# Editing a nanobody against a Kytococcus NlpC/P60 domain

The surface covered by the binder lay mostly in loops of the target, an NlpC/P60 domain-containing protein from Kytococcus. It offered exposed backbone, several aromatic rings and a few charged side chains. The binder was a 116-residue nanobody with three recognition loops, CDR1 to CDR3. All structures here were computed, so every effect on binding is a prediction and not a measurement.

Target sequence: MIRFAREQSGADYTWGGAGPYKYGFDCSGLVLQAMHAAGVQPLPVTVHTHQHPGTRTTRTLYANPRLRRVPLRQRTRGDLVWYTDARGAIQHVAVYLGGGQVVDSMYSVKVRRDSARLHGFHRLGTVSRVFA

Starting nanobody: EVQLQASGGGLVQAGGSLRLSCAASRSLFRYNSMGWYRQAPGKQRELVASIGSRGSTYYPDSVKGRFAISRDNAENTVYLQMNSLKPEDTAVYYCNTAYAGDRVFWGQGTQVTVSS

Predicted complex (target, then binder):
Amino acid sequence: MIRFAREQSGADYTWGGAGPYKYGFDCSGLVLQAMHAAGVQPLPVTVHTHQHPGTRTTRTLYANPRLRRVPLRQRTRGDLVWYTDARGAIQHVAVYLGGGQVVDSMYSVKVRRDSARLHGFHRLGTVSRVFA
Amino acid sequence: EVQLQASGGGLVQAGGSLRLSCAASRSLFRYNSMGWYRQAPGKQRELVASIGSRGSTYYPDSVKGRFAISRDNAENTVYLQMNSLKPEDTAVYYCNTAYAGDRVFWGQGTQVTVSS
């Protein structure tokens, strides 16, 4: 999943996008396709490029009970890092790469520093683990 | 909050062209993603064109080669050029803009009617 997400570096941000590269990704679309590339399908619906993301929202992915919640300080490579607005609502998701870095889609898919604030959002104190 | 107004619809004969515009009530963040959707009576709203934050475009096969999306960030406007129109293109057309996360804003629709 990390390899897939890094390979999308430079792709455009497109609302409702879940690839391929030339069409771009939104934040949850990148993460879901990275999980699919690793053989994990956490949502019951097929993720398609160009679909309205109402069934694959960032909040829907965050709420998925098959993803184990782990304290932020214990995050490892491949964990999902969450970001909230000032009201505490989940607005963004990234894949943790280790070494203080994440990969996410906003404006474009990029490797960025893992910080307490990203794109004006606040990093949540809990991450989600895709694999045990 | 961004308000969007779609315009440029109307009645046109098959084979004709129309250009739709969608103007925002305030400056769009230059990284917004934008799209055009349509809904015919009794059908679900469907994507007809999208343009990403960096200008990549997508079209479904039903309109590819006939429709072109563009944006003018200085004018806060997104356009849809529709050529070689068919009666099947008859629908209410909606635009949207989206910025980060699940935040999306929809415009009011404009009717396009293509007579045979």

Residues are numbered sequentially along each chain, without an antibody numbering scheme. Edits always refer to the binder, and each mutant was compared with the parent sequence, the best design up to that point.

At the start, CDR1 lay against the target's Tyr13, Thr14, Trp15 and Tyr107, while CDR2 hydrogen-bonded to its Asp12. CDR3 reached from the target's Trp15 to its Thr58, Met106 and Phe121.

## S56D/T57V/D102S

For the binder carrying S56D/T57V/D102S, predicted association was disfavored relative to the parent sequence. In CDR2, Ser56 had hydrogen-bonded to the target's Asp12; the new aspartate, which would plausibly repel that residue, lay against the target's Lys22 instead. Binder position 57 made no lasting contact either way. In CDR3, Ser102 traded the target's Thr57 and Thr58 for Phe121, and the binder shifted.

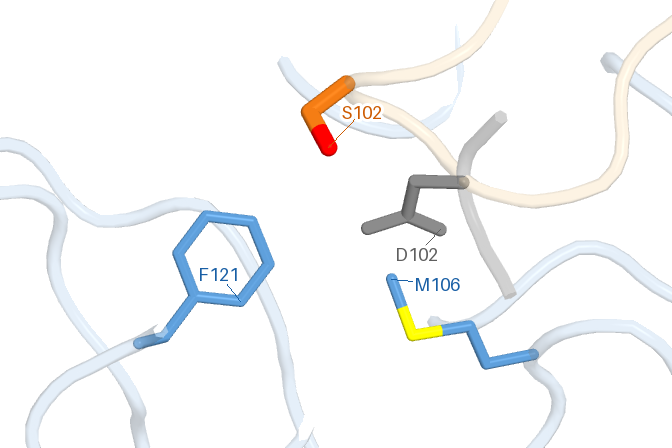
D102S near the target's Met106 and Phe121, with the old binder laid onto the new pose (old side chain gray, new one orange, target residues blue). Each close-up shows one of several predicted models, with close polar atoms joined by dashes; a bond that most other predictions lack is treated as absent in the text.

## Y31E/N96Y/D102Y

Variant Y31E/N96Y/D102Y showed decreased predicted affinity. Glu31 still touched the target's Tyr107, and Tyr96 packed against its Trp15, which asparagine had only grazed. Tyr102, however, left the target's Thr57 and Thr58 for Gln91 and Phe121. The pose moved, and the binder's Ala100 and Trp106 lost packing, so the added rings may have displaced as much as they contributed.

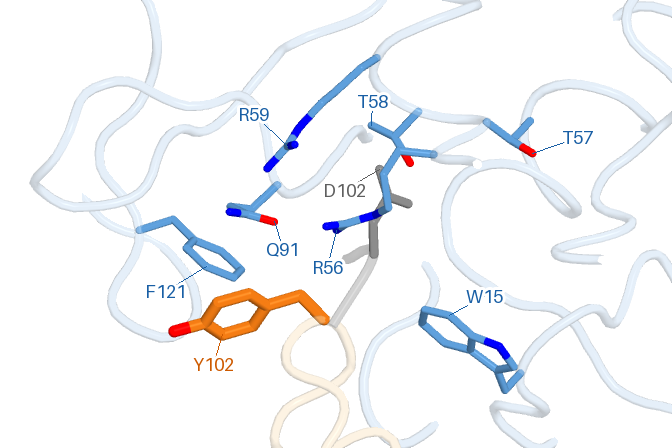
D102Y with target residues including Thr57, Thr58, Gln91 and Phe121.

## S33Q/Y99V/V104I

When S33Q/Y99V/V104I was introduced, the prediction was much looser binding, with no reliable placement on the target. Ser33 of CDR1 had nestled against the target's Tyr13, Thr14 and Trp15, hydrogen-bonding to the Trp15 backbone, and glutamine may have been too long there. In CDR3, Tyr99 had been marginal and Val104 had touched the same tryptophan; their effects could not be separated.

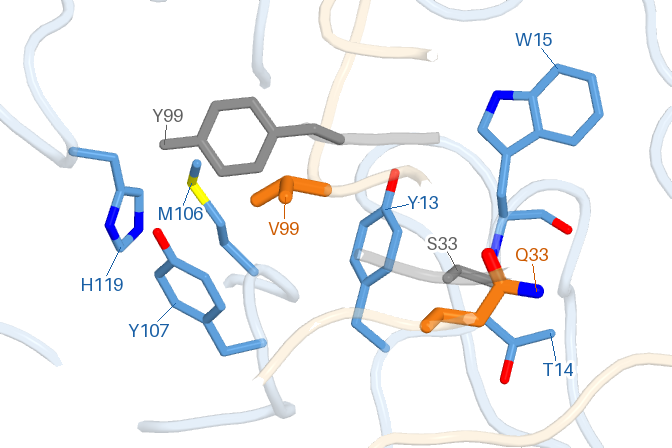
S33Q and Y99V with target residues including Tyr13, Thr14, Trp15 and Met106.

## S50V/R103N

Relative to the parent sequence, S50V/R103N left the predicted association about the same. Val50 packed against the target's Thr14, which serine had only brushed, while Asn103 gave up arginine's salt bridge to the target's Asp85. Some CDR2 contacts also changed. Either the bridge was worth little, as is common for exposed ion pairs, or the gains offset it. The parent sequence was kept.

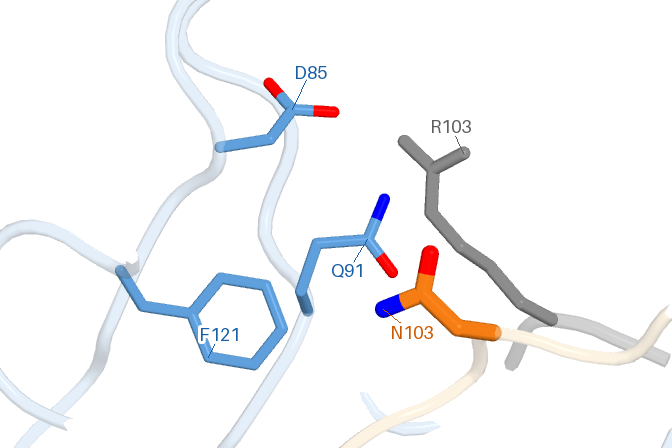
R103N beside the target's Asp85, Gln91 and Phe121.

## S50G/S56A/V104P

Our model estimated that S50G/S56A/V104P greatly diminished binding, and it found no dependable pose. Alanine removed the Ser56 hydroxyl beside the target's Asp12, and glycine removed a side chain that had skimmed its Thr14. Proline at 104 constrained the backbone where valine had met the target's Trp15. Any of these could have contributed.

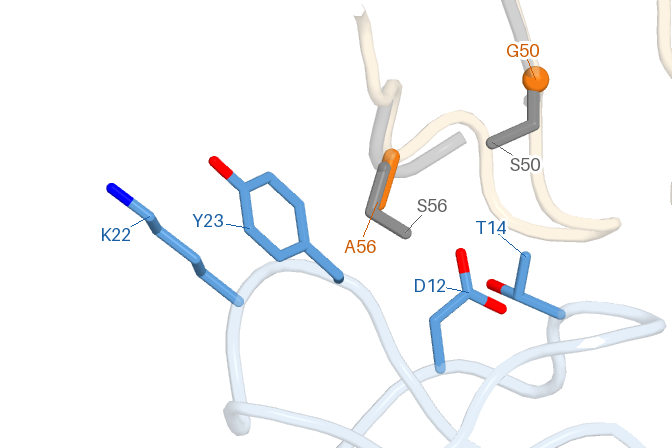
S56A and S50G near the target's Asp12, Thr14, Lys22 and Tyr23, with the mutant laid onto the earlier pose.

## A98V/V104L

For the binder carrying A98V/V104L, modeled association was less favorable than for the parent sequence. Both enlarged CDR3 side chains still met the target's Trp15, and Val98 also reached its Tyr13. Yet the binder's framework Trp106 lost the target's Trp15, and Asp102 lost the target's Thr57. Extra bulk in an already filled space may have pushed these neighbors away.

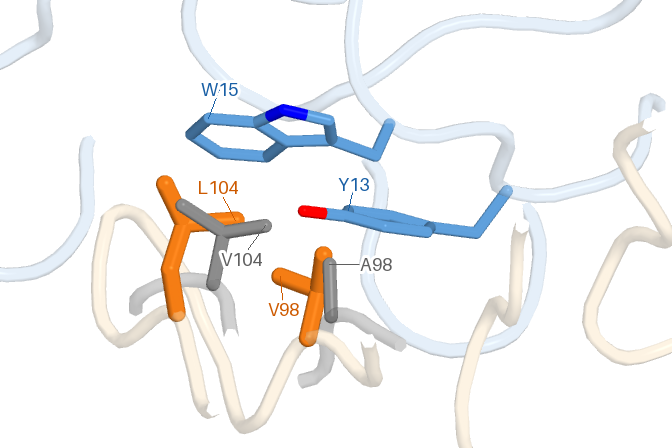
A98V and V104L beside the target's Tyr13 and Trp15.

## S53T/A98G/A100P

Variant S53T/A98G/A100P had sharply decreased predicted affinity and no credible pose. Ser53 of CDR2 had hydrogen-bonded to the target's Asp12 and Tyr13, where threonine's branch might crowd the fit. Glycine removed the Ala98 methyl from the target's Trp15, and proline replaced an alanine lying against its Met106 and Phe121. No single edit could be blamed.

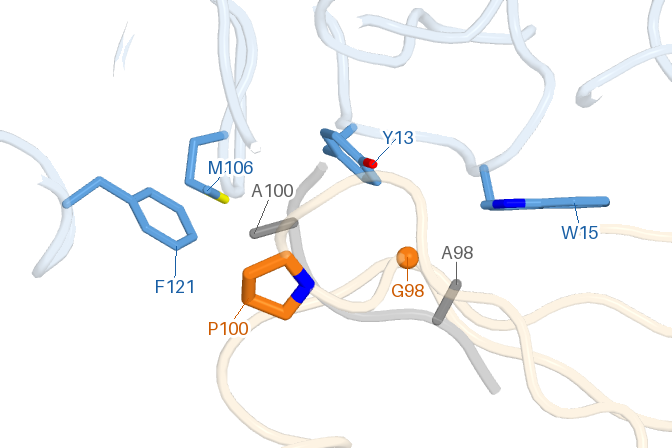
A100P and A98G with the target's Tyr13, Trp15, Met106 and Phe121.

## S53F/G55R/N96V

With S53F/G55R/N96V introduced, looser binding was predicted. Phe53 lost serine's hydrogen bonds and only grazed the target's Asp12 and Tyr13, suggesting that a ring did not fit this turn. Arg55 kept glycine's backbone bond to Asp12 without adding a salt bridge, and Val96 made no consistent contact. New framework contacts with the target's Trp15 evidently did not compensate.

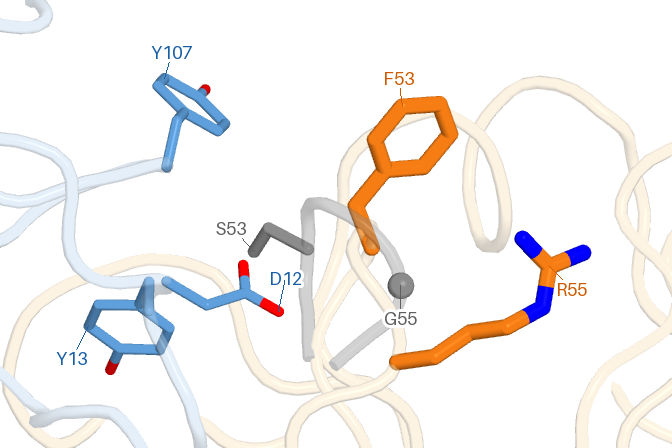
S53F and G55R near the target's Asp12, Tyr13 and Tyr107.

## A100P/D102E

Relative to the parent sequence, A100P/D102E strengthened the predicted association. Glu102 kept aspartate's contacts with the target's Thr57 and Thr58. One methylene longer, it also packed against the target's Cys27, hydrogen-bonded to the Thr58 side chain and formed a salt bridge with Arg59, although it approached the like-charged Asp26.

Pro100 kept the target's Met106 but lost Phe121. Glutamate's reach was the likelier source of the gain, though neither edit was tested alone. The result also suggested that proline had not by itself undone S53T/A98G/A100P. This mutant became the parent sequence.

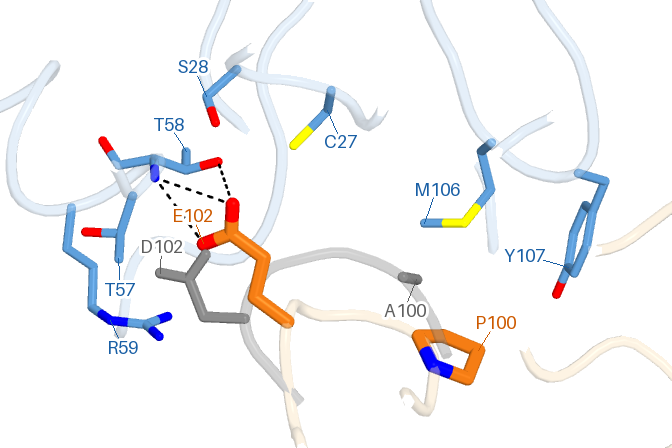
D102E and A100P with target residues including Cys27, Thr58, Arg59 and Met106.

## Y31L/Y58N/P100R

Our model estimated that Y31L/Y58N/P100R greatly diminished binding. Leu31 lost tyrosine's packing against the target's Tyr107, while Asn58 still met its Tyr23, though with a smaller side chain. Arg100 left the target's Met106 for Phe121 and the His119 backbone. The new hydrogen bond apparently could not repay the loss of ring packing.

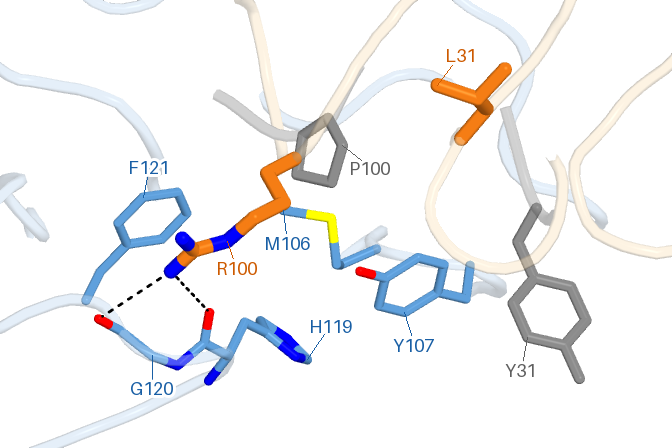
P100R and Y31L with target residues including Met106, Tyr107, His119 and Phe121.

## E102K/V104T

For the binder carrying E102K/V104T, predicted association was strongly disfavored, and no convincing complex emerged. Lysine put a positive charge where glutamate had paired with the target's Arg59, probably turning attraction into repulsion. Threonine kept the shape of Val104 but brought a hydroxyl to the nonpolar contact with the target's Trp15.

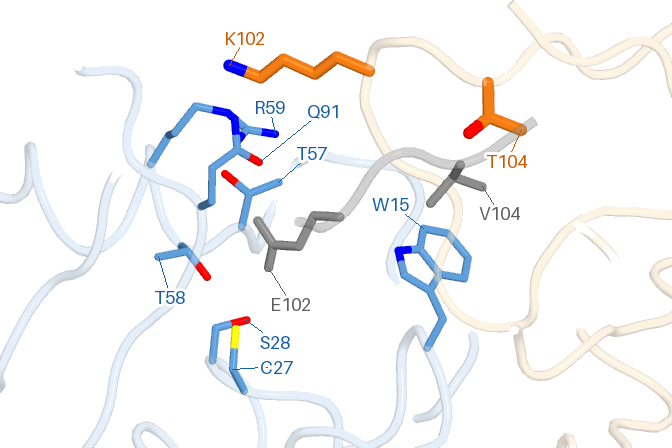
E102K and V104T near the target's Trp15, Thr58 and Arg59, with the mutant laid onto the earlier pose.

## Y31M/S53A/V104I

Variant Y31M/S53A/V104I showed decreased predicted affinity. Ala53 preserved serine's backbone bonds to the target's Asp12 and Tyr13, and Ile104 stayed against its Trp15. Met31, like leucine before it, failed to hold the target's Tyr107, and the binder's framework Leu47 lost the target's Tyr23. These packing losses were the most visible explanation.

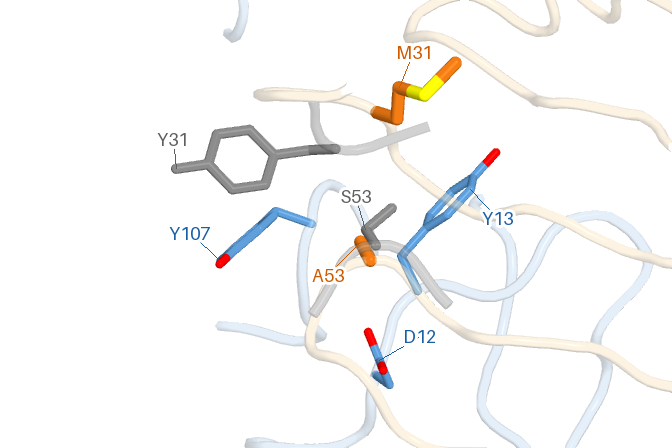
S53A and Y31M beside the target's Asp12, Tyr13 and Tyr107.

## F29R/S33D/A98M

When F29R/S33D/A98M was introduced, much looser binding was predicted, without a trustworthy pose. Phe29 of CDR1 had made no stable target contact, but Ser33 and Ala98 had both fitted against the target's Trp15. A partly buried charge at 33 and a long methionine at 98 were each plausible liabilities.

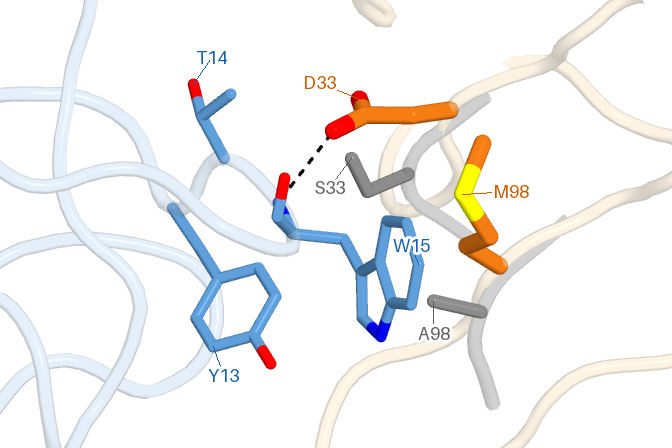
S33D and A98M with the target's Tyr13, Thr14 and Trp15.

## R54N/P100L/V104F

Relative to the parent sequence, R54N/P100L/V104F greatly weakened the predicted association and left the pose uncertain. Asparagine shortened a CDR2 side chain that had lain along the target's Asp12, Tyr107 and Ser108. Leucine removed proline's constraint beside the target's Met106, and phenylalanine may have overfilled the space by its Trp15.

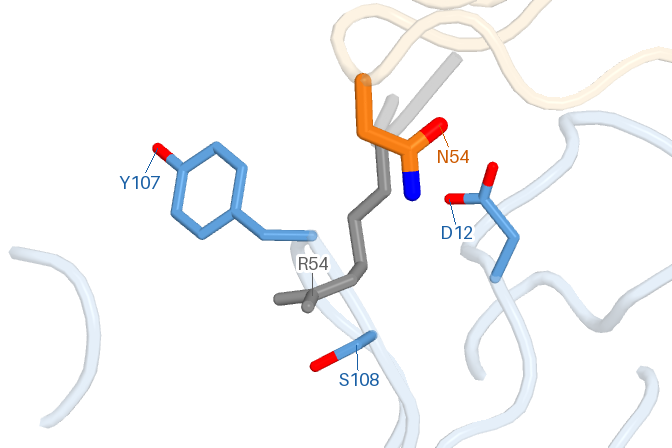
R54N near the target's Asp12, Tyr107 and Ser108, with the mutant laid onto the earlier pose.

## F29I/S33L/G101K

Our model estimated that F29I/S33L/G101K severely diminished binding, with no settled pose. Isoleucine replaced a residue that lacked a regular target contact, whereas leucine again enlarged position 33 and removed its hydroxyl. Gly101 of CDR3 had lightly touched the target's Arg59, Gln91, Met106 and Phe121, a partly positive, partly nonpolar site that may have suited lysine poorly.

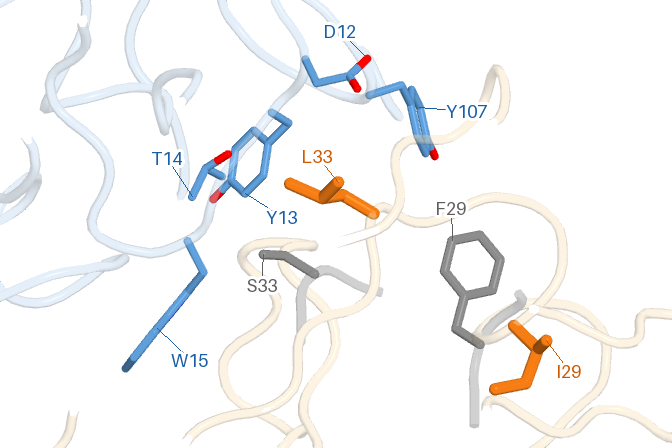
S33L and F29I with target residues including Tyr13, Thr14, Trp15 and Tyr107.

## Y31F/G52P/G55A

For the binder carrying Y31F/G52P/G55A, modeled association was strongly disfavored, and the binder could not be placed reliably. Phenylalanine retained a ring at the position facing the target's Tyr107. Gly52 had skirted the target's Asp12, Tyr13 and Thr14, and Gly55 had bonded to Asp12 through its backbone. Proline at 52 may have distorted this turn, although the edits were not separated.

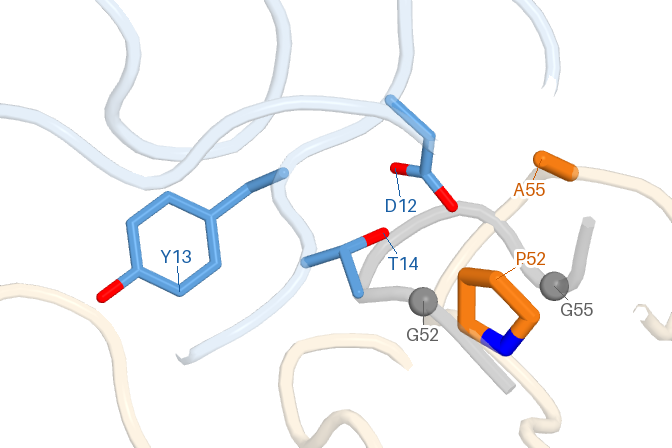
G52P and G55A beside the target's Asp12, Tyr13 and Thr14.

## S53D/V104A

Variant S53D/V104A had greatly decreased predicted affinity and no well-defined pose. Aspartate placed a negative charge where serine had bonded to the target's Asp12 and Tyr13, inviting repulsion. Alanine trimmed the side chain that had packed against the target's Trp15, so two parts of the interface were probably disturbed at once.

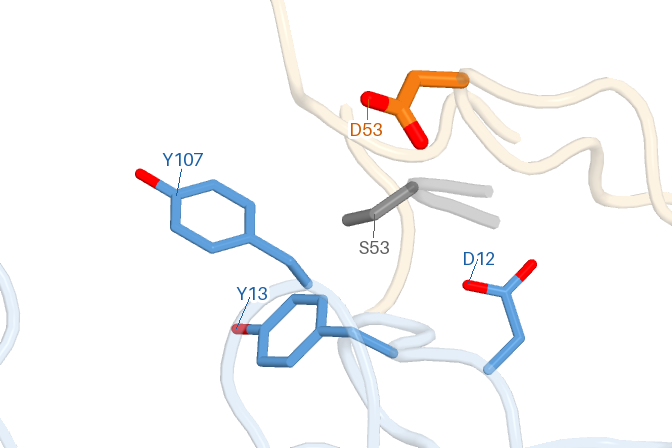
S53D near the target's Asp12, Tyr13 and Tyr107, with the mutant laid onto the earlier pose.

## R54Q/G55N/G101P

With R54Q/G55N/G101P introduced, tighter binding was predicted. Gln54 and Asn55 both preserved backbone bonds to the target's Asp12, and Gln54 exchanged arginine's packing against the target's Tyr107 and Ser108 for a hydrogen bond to the Tyr107 backbone.

Where glycine had made only glancing contact, Pro101 packed against the target's His92, Met106 and Phe121, and its backbone bonded to Tyr13. The binder's Pro100 also gained the target's Tyr13. Adjacent prolines plausibly stiffened CDR3 while filling this site, but the credit belonged to the three edits together, and all were kept.

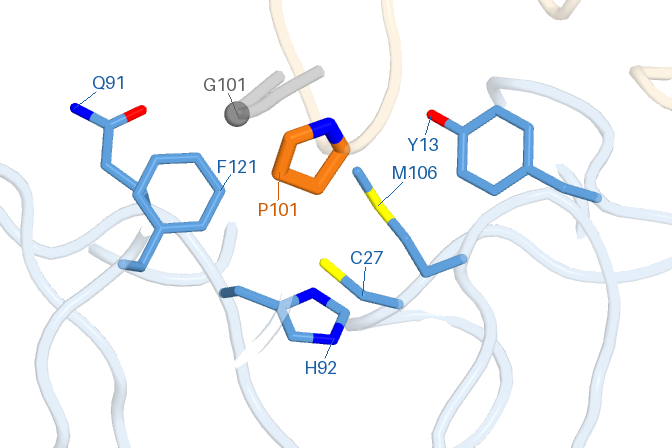
G101P with target residues including Tyr13, His92, Met106 and Phe121.

## What this target wants from a binder

The best design combined R54Q/G55N/A100P/G101P/D102E. It was predicted to bind far better than the starting nanobody, with moderate confidence in its modeled interface.

Final nanobody: EVQLQASGGGLVQAGGSLRLSCAASRSLFRYNSMGWYRQAPGKQRELVASIGSQNSTYYPDSVKGRFAISRDNAENTVYLQMNSLKPEDTAVYYCNTAYPPERVFWGQGTQVTVSS

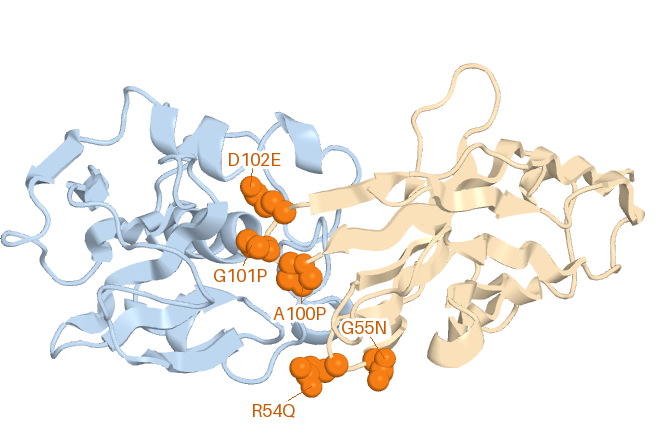
The final complex, with the target pale blue, the binder pale orange and the side chains that differ from the start as orange spheres.

Because edits came in groups, preferences at single positions remained inferences. In CDR3, the predictions favored compact prolines at 100 and 101 against the target's Tyr13, Met106 and Phe121, followed by a glutamate at 102 long enough to reach its Thr58 and Arg59. Around the target's Trp15, they favored keeping the binder's small Ser33 and Ala98, with Val104 and Trp106 completing the nonpolar packing.

In CDR2, they favored a turn that offered its backbone to the target's Asp12, with serines at 53 and 56 and room for neutral amides at 54 and 55. The binder's Tyr31 and Tyr58 were best retained against the target's Tyr107 and Tyr23, respectively, while the salt bridge from its Arg103 appeared dispensable.

The predictions argued against acidic side chains beside the target's Asp12, a positive charge facing its Arg59, and added bulk at binder positions 33, 53, 98 and 104.